Client: What stands out at this site on the bacterial Mop domain-containing protein?

Consultant: A loop lysine, whose positive charge meets acidic side chains of the starting minibinder. All structures here are computed, and every gain, loss or tie is an estimate rather than a measurement.

Client: The target is: MKLSARNQLEGTVTLVKAGPINAEVVIDAGGQKITSIISLDALEELGIKEGSTVTALFKASSVLLMA

The starting binder is: SLRKRPEPPLVLVHGDPEDGHLEALFVNASAEEVARVLRALARRHGIRVKDVEPVEGRDAAIADVSIRSLEDYPLFLRIAKRAARRIEAESQ

Here is the predicted structure of the unmutated complex.
């Protein structure tokens, strides 16, 4: 399956919970919460902290619909 | 090929290694470069790159990677960084 389009939403980091090997980062994008899990190296590289503006990227194939 | 990028390639690894699945976001690198370089390096260590997709509208790509155990996580972090450096070297 080829995906040429990517979902990209800008948001504000509301929580950073660093664990021993990775971190959970919660983002508020237009009033909706998105959770990301990122390596500690990447967290440091991006300079992410609460209040940071970031872009959440996710694949179309990862979006499930329920009505 | 010779590429003029303002910034070198950077890799940002995402995902929970306990799920056996990681996604490596490469910035300032094409899907073709990532697929070629990362697959070669990961194969040497028994790590499977399932898919590499471009990020629409950005000079970036996402690689889907399977690992067999948590012990492969720090190994993959090193492999991903090596891949970014190799892509940089091949661009110059």
């Amino acid at each position: 399956m080829k995906l040429s389009a990517r979902n990209q939403l800008e948001g504000t980091v509301t929580l950073v919970k660093a664990g021993p090997i990775n971190a959970e980062v919660v983002i508020d994008a237009g009033g909706q919460k998105i959770t990301s899990i990122i390596s500690l190296d990447a967290l440091e590289e991006l300079g992410i902290k609460e209040g940071s503006t970031v872009t959440a990227l996710f694949k179309a194939s990862s979006v499930l619909l329920m009505a | 090929s010779l590429r003029k990028r303002p910034e070198p390639p950077l890799v940002l690894v995402h995902g929970d290694p306990e799920d056996g699945h990681l996604e490596a976001l490469f910035v300032n690198a094409s899907a073709e470069e990532v697929a070629r370089v990362l697959r070669a390096l990961a194969r040497r260590h028994g790590i499977r790159v399932k898919d590499v997709e471009p990020v629409e509208g950005r000079d970036a790509a996402i690689a889907d990677v399977s690992i067999r155990s948590l012990e492969d996580y720090p190994l993959f972090l090193r492999i991903a960084k090596r891949a970014a450096r190799r892509i940089e070297a091949e661009s110059q």

The first trial is L12Y/E56S/Y73Q. Binder Leu12 rests against target Ala42, Glu45 and Leu46, Glu56 hydrogen-bonds through backbone to target Gln8, and Tyr73 lies against target Ile21.

Consultant: Predicted affinity decreases sharply. No reliable bound arrangement emerges, so no single change can be blamed.

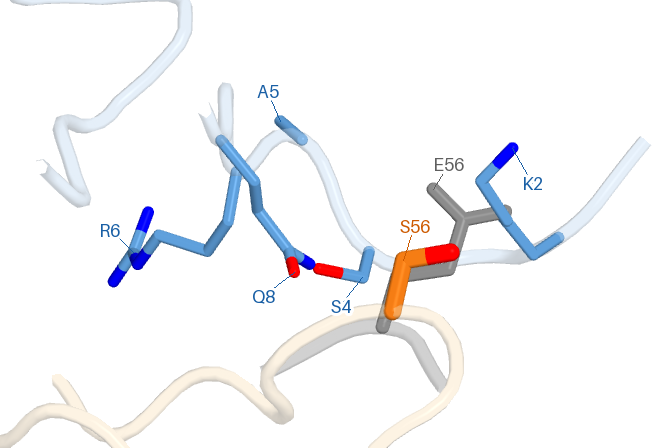
E56S near target Arg6 and Gln8, with old side chains gray, new ones orange and target residues blue. Each close-up shows one of several predicted models, with close polar atoms joined by dashes; the text goes by what most predictions agree on, which may be fewer bonds.

Client: What about V13T/Y73F/L77I? Binder Val13 pairs its backbone with target Ser39, Leu77 touches that serine, and Tyr73 meets Ile21.

Consultant: It ranks about level, so the starting design remains the template, the best so far. Thr13 keeps the pairing, Phe73 contacts Ile21 and Ser39, and Ile77 shifts to target Asp41. Similar shapes probably make these changes tolerable.

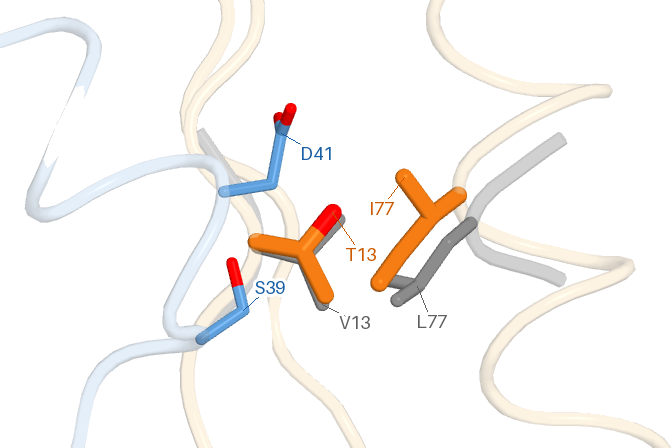
V13T/L77I beside target Ser39 and Asp41.

Client: And R58T/Y73R? Binder Arg58 hydrogen-bonds to target Gln8, and Tyr73 covers Ile21.

Consultant: That comes out far behind in the prediction, without a dependable pose. Arginine may be a poor partner for nonpolar Ile21, though shortening residue 58 could also matter.

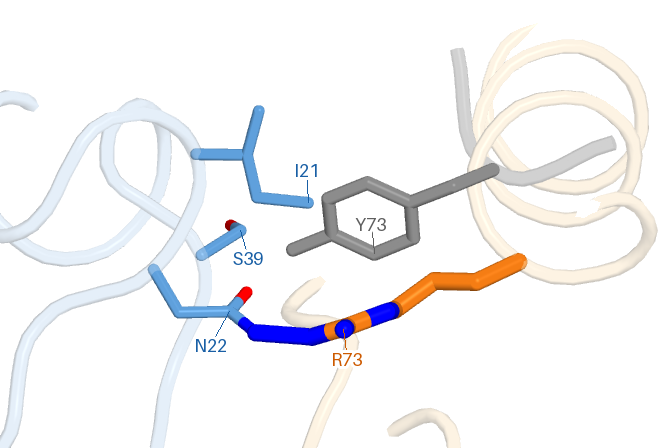
Y73R near target Ile21, Asn22 and Ser39.

Client: Next is L10R/D64E/P74Y. Binder Leu10 touches target Glu45, Asp64 forms a salt bridge with that loop lysine, Lys59, and Pro74 has no lasting contact.

Consultant: Predicted affinity increases, and this becomes the template. Glu64 keeps the bridge, Arg10 grazes Glu45, and Tyr74 brushes target Pro20 and Ile21. Elsewhere, binder Asp51 bridges to Lys59, Gly15 bonds to target Asn22, and Pro17 meets Ile21 as Asp16 leaves target Ile37. Better charge matching may help, but the changes share the credit.

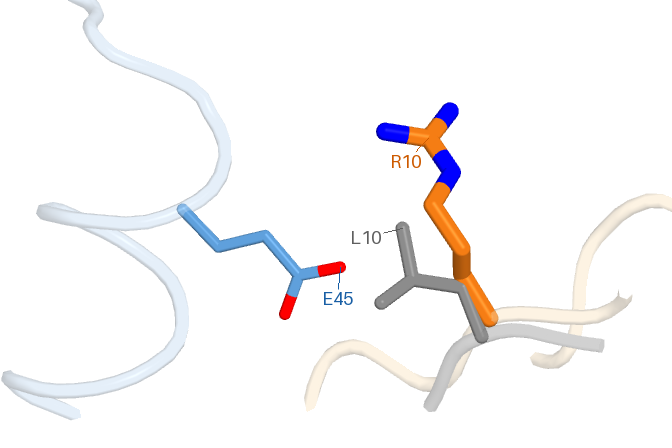
L10R beside target Glu45.

Client: How does E23Y/E56Q/Y73V fare? Binder Glu23 bridges to Lys59, and Tyr73 meets Ile21. In this template, Glu56 makes backbone bonds with target Ala5 and Gln8 and lies against Arg6.

Consultant: It ranks far lower, and its placement is uncertain. Removing acids near positive residues and shrinking the cover over Ile21 are both plausible costs.

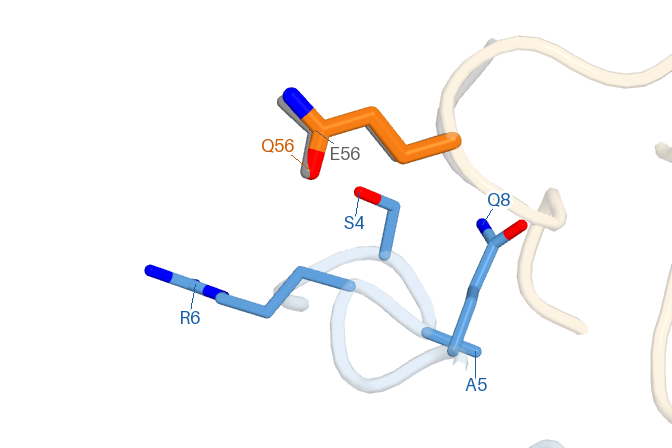
E56Q near target Ala5, Arg6 and Gln8.

Client: Then E53D/R58Q/Y73W? Binder Glu53 touches target Leu3 and Lys59, Arg58 bonds to Gln8, and Tyr73 meets Ile21.

Consultant: The prediction is essentially unchanged, and the template stays. Gln58 retains the hydrogen bond, while Trp73 covers Ile21 and Ser39. Asp53 touches target Lys2 and bridges to Lys59, perhaps offsetting the bridges lost from binder Glu23 and Asp51.

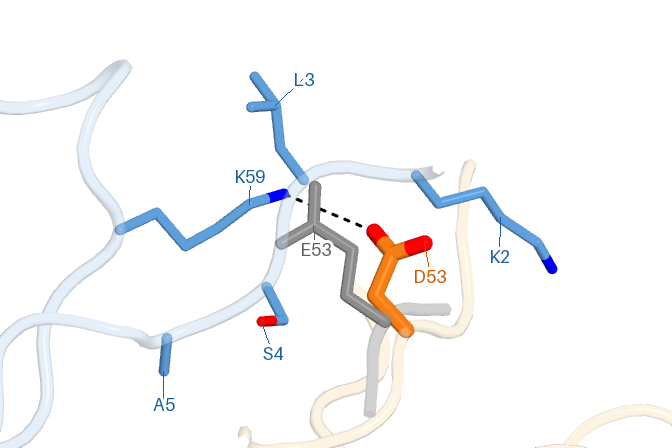
E53D near target Lys2, Leu3 and Lys59.

Client: What of S1G/L12Y? Binder Ser1 makes no regular contact, and Leu12 sits against target Ala42 and Leu46.

Consultant: This comes out ahead in the prediction, and both changes enter the template. Tyr12 keeps those partners, and binder His14 gains contact with Ile37. Gly1 stays off the target, so I suspect the larger ring suits this nonpolar helix patch. The earlier loss involving L12Y therefore probably arose from its companions.

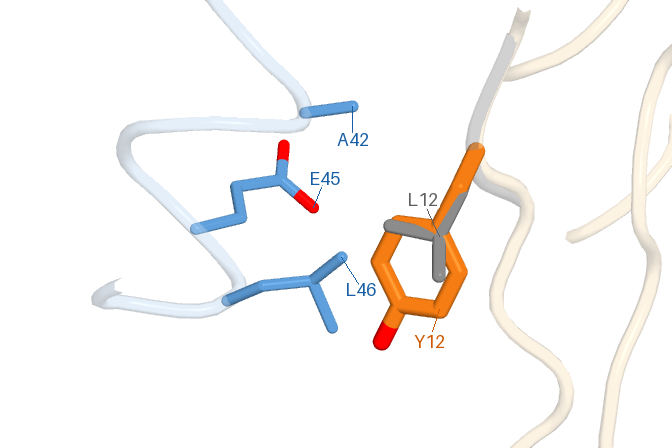
L12Y against target Ala42, Glu45 and Leu46.

Client: Consider E23I/P54F/I62V. Binder Glu23 bridges to Lys59, Pro54 touches target Ser4 and pairs its backbone with Ala5, and Ile62 skims Ala5.

Consultant: It roughly ties in the prediction and isn't adopted. Ile23 loses the bridge, Phe54 adds contact with Leu3, and Val62 still skims Ala5. Extra packing may compensate, or the other acids around Lys59 may suffice.

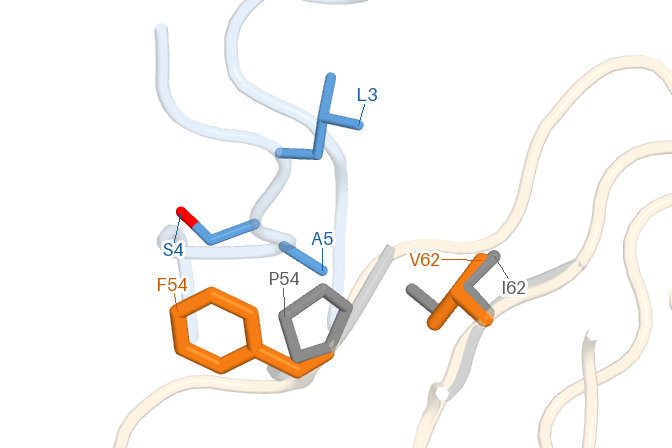
P54F/I62V near target Leu3, Ser4 and Ala5.

Client: And V13S/Y73F/R82E? Binder Val13 bonds through its backbone to Ser39, Tyr73 meets Ile21, and Arg82 has no persistent partner.

Consultant: This one ranks lower. Ser13 keeps the bonds and Glu82 stays clear, but Phe73 only grazes Ile21 and Ser39. Since Phe73 was tolerated alongside Thr13, losing the branched, strand-favoring residue at 13 may matter, as might the charge reversal.

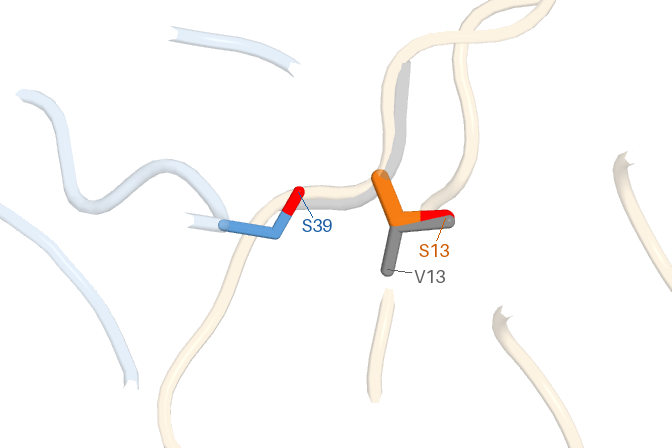
V13S beside target Ser39.

Client: What happens with H14Q/L77E? Binder His14 lies against target Ile37 and Ile38, and Leu77 against Ser39.

Consultant: Predicted affinity decreases substantially. Gln14 touches only Ile38, Glu77 hydrogen-bonds to Ser39, and binder Val55 loses target Leu57. The new bond probably cannot repay the lost packing and an acid placed near Asp41.

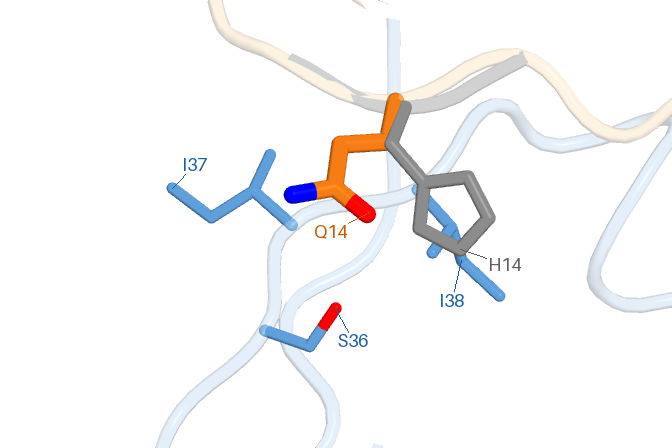
H14Q beside target Ser36, Ile37 and Ile38.

Client: Now Y73Q/K81L. Binder Tyr73 covers Ile21, and Lys81 bridges to target Asp41 and Glu45.

Consultant: The design comes out well behind in the prediction. Gln73 bonds to Asn22 instead, Leu81 loses contact, and binder Pro17 leaves Ile21. Although Arg10 now bridges to Glu45, giving up both the ring and the lysine appears costly.

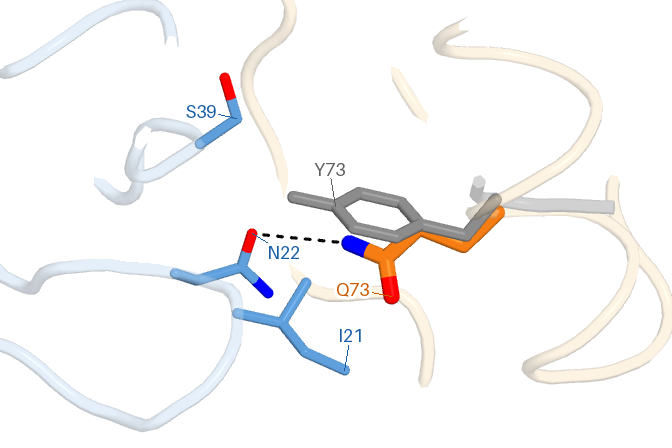
Y73Q near target Ile21, Asn22 and Ser39.

Client: How about V11I/E53A/E56K? Binder Val11 brushes Glu45, Glu53 touches Leu3, Ser4 and Lys59, and Glu56 lies along Ala5, Arg6 and Gln8.

Consultant: It ranks much lower. Ile11 still brushes Glu45, but Ala53 scarcely reaches its partners, Lys56 loses the Ala5 backbone bond, and Glu23 loses its bridge. A positive charge beside Arg6 is likely unfavorable.

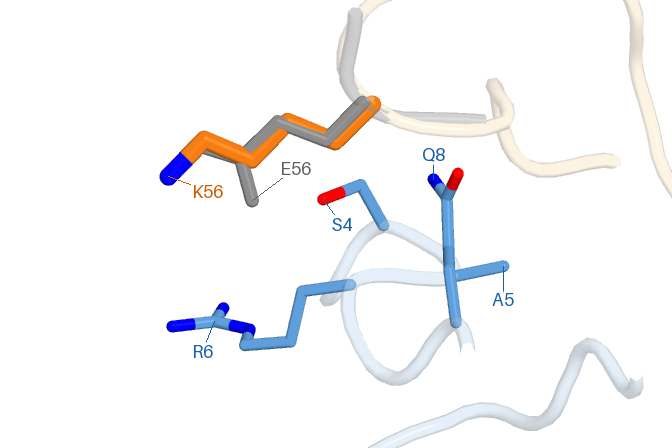
E56K near target Ala5, Arg6 and Gln8.

Client: And E23D/E53M? Binder Glu23 bridges to Lys59, which Glu53 touches along with Leu3 and Ser4.

Consultant: Predicted affinity holds about steady, leaving the template in place. Asp23 keeps the bridge, and Met53 lies against Ser4, Ala5 and Lys59, though Asp51 loses its bridge. Position 53 apparently can do without a charge.

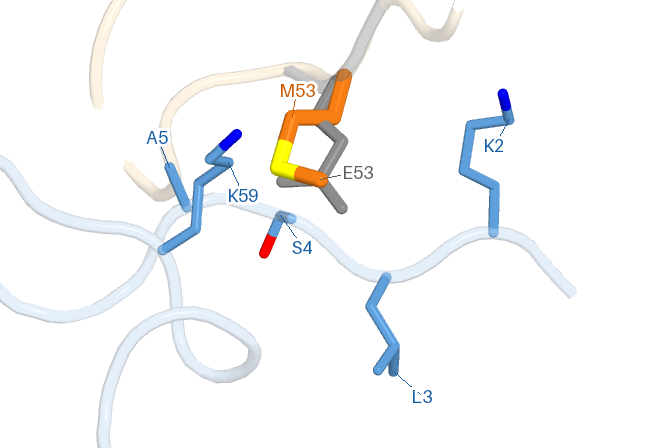
E53M near target Ser4, Ala5 and Lys59.

Client: What about E53R/E56L/L77Q? Binder Glu53 contacts Leu3, Ser4 and Lys59, Glu56 lines Ala5, Arg6 and Gln8, and Leu77 meets Ser39.

Consultant: Predicted affinity decreases markedly. Arg53 bonds to Leu3's backbone but brings positive charge close to Lys59, and Gln77 only skims Ser39 and Asp41. Leu56 preserves the backbone bonds without the negative charge. Poorer charge matching is a likely cause.

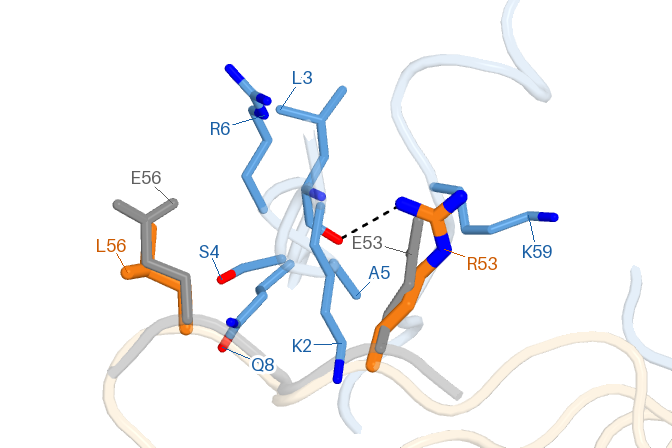
E53R/E56L near target Leu3, Arg6, Gln8 and Lys59.

Client: Take Y12R/E56N/Y73F. Binder Tyr12 covers Ala42 and Leu46, Glu56 lines Ala5, Arg6 and Gln8, and Tyr73 meets Ile21.

Consultant: That ranks far lower. Arg12 keeps its partners, but Asn56 retains only Gln8, Phe73 makes glancing contacts, and His14 loses Ile37. Several parts of the interface seem to loosen together.

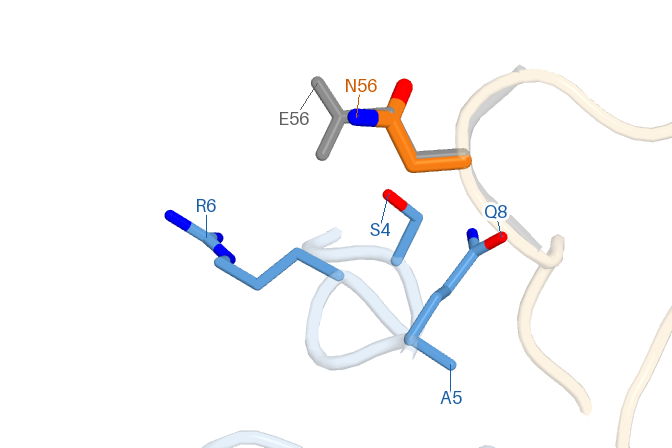
E56N near target Ala5, Arg6 and Gln8.

Client: And H14I/G15Y/P17W? Binder His14 touches Ile37 and Ile38, Gly15 bonds through its backbone to Ile37 and Asn22, and Pro17 meets Ile21.

Consultant: It comes out far behind in the prediction, with no trustworthy pose. Bulky rings replacing glycine and proline may crowd or reshape this loop.

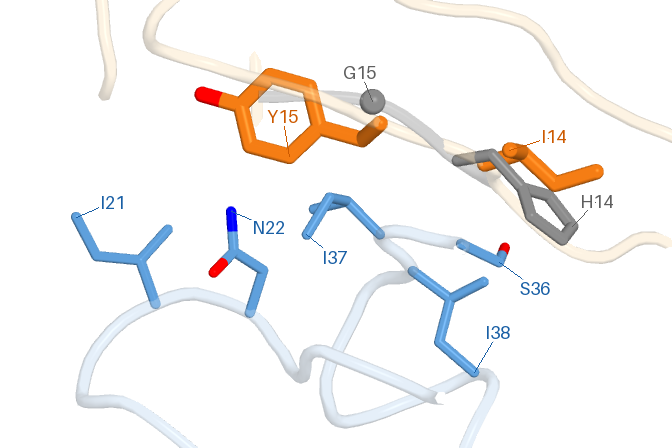
H14I/G15Y near target Ile21, Asn22, Ile37 and Ile38.

Client: Which design is best overall?

Consultant: The one carrying S1G/L10R/L12Y/D64E/P74Y. It ranks far higher than the start, with a confidently predicted interface. Its sequence is: GLRKRPEPPRVYVHGDPEDGHLEALFVNASAEEVARVLRALARRHGIRVKDVEPVEGRDAAIAEVSIRSLEDYYLFLRIAKRAARRIEAESQ

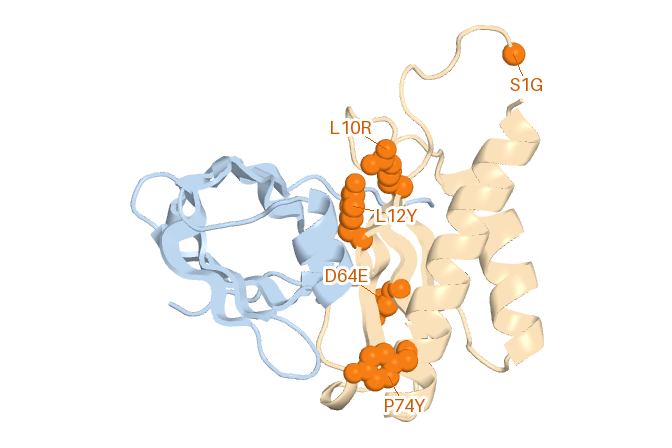
The whole final complex, with the target pale blue, the binder pale orange and changed side chains as orange spheres.

Client: So what does this target want from a binder?

Consultant: The predictions favor backbone pairing from binder positions 13 and 15 to target Ser39 and Ile37, with a branched residue at 13, histidine at 14 and a compact loop after it. They favor tyrosine at 12 over Ala42 and Leu46, an aromatic ring at 73 against Ile21, and a nonpolar side chain at 77.

For charge, they favor Lys81 facing Asp41 and Glu45, Glu56 beside Arg6, and acids around Lys59 from positions 23, 51, 53 and 64, though not every one is needed. Every design replacing Glu56 ranks far lower, always with other changes present.

They disfavor positive charge near Arg6 or Lys59, nonaromatic residues at 73, polar ones at 77, and bulk at 15 and 17. Because the changes come in groups, each preference remains an inference.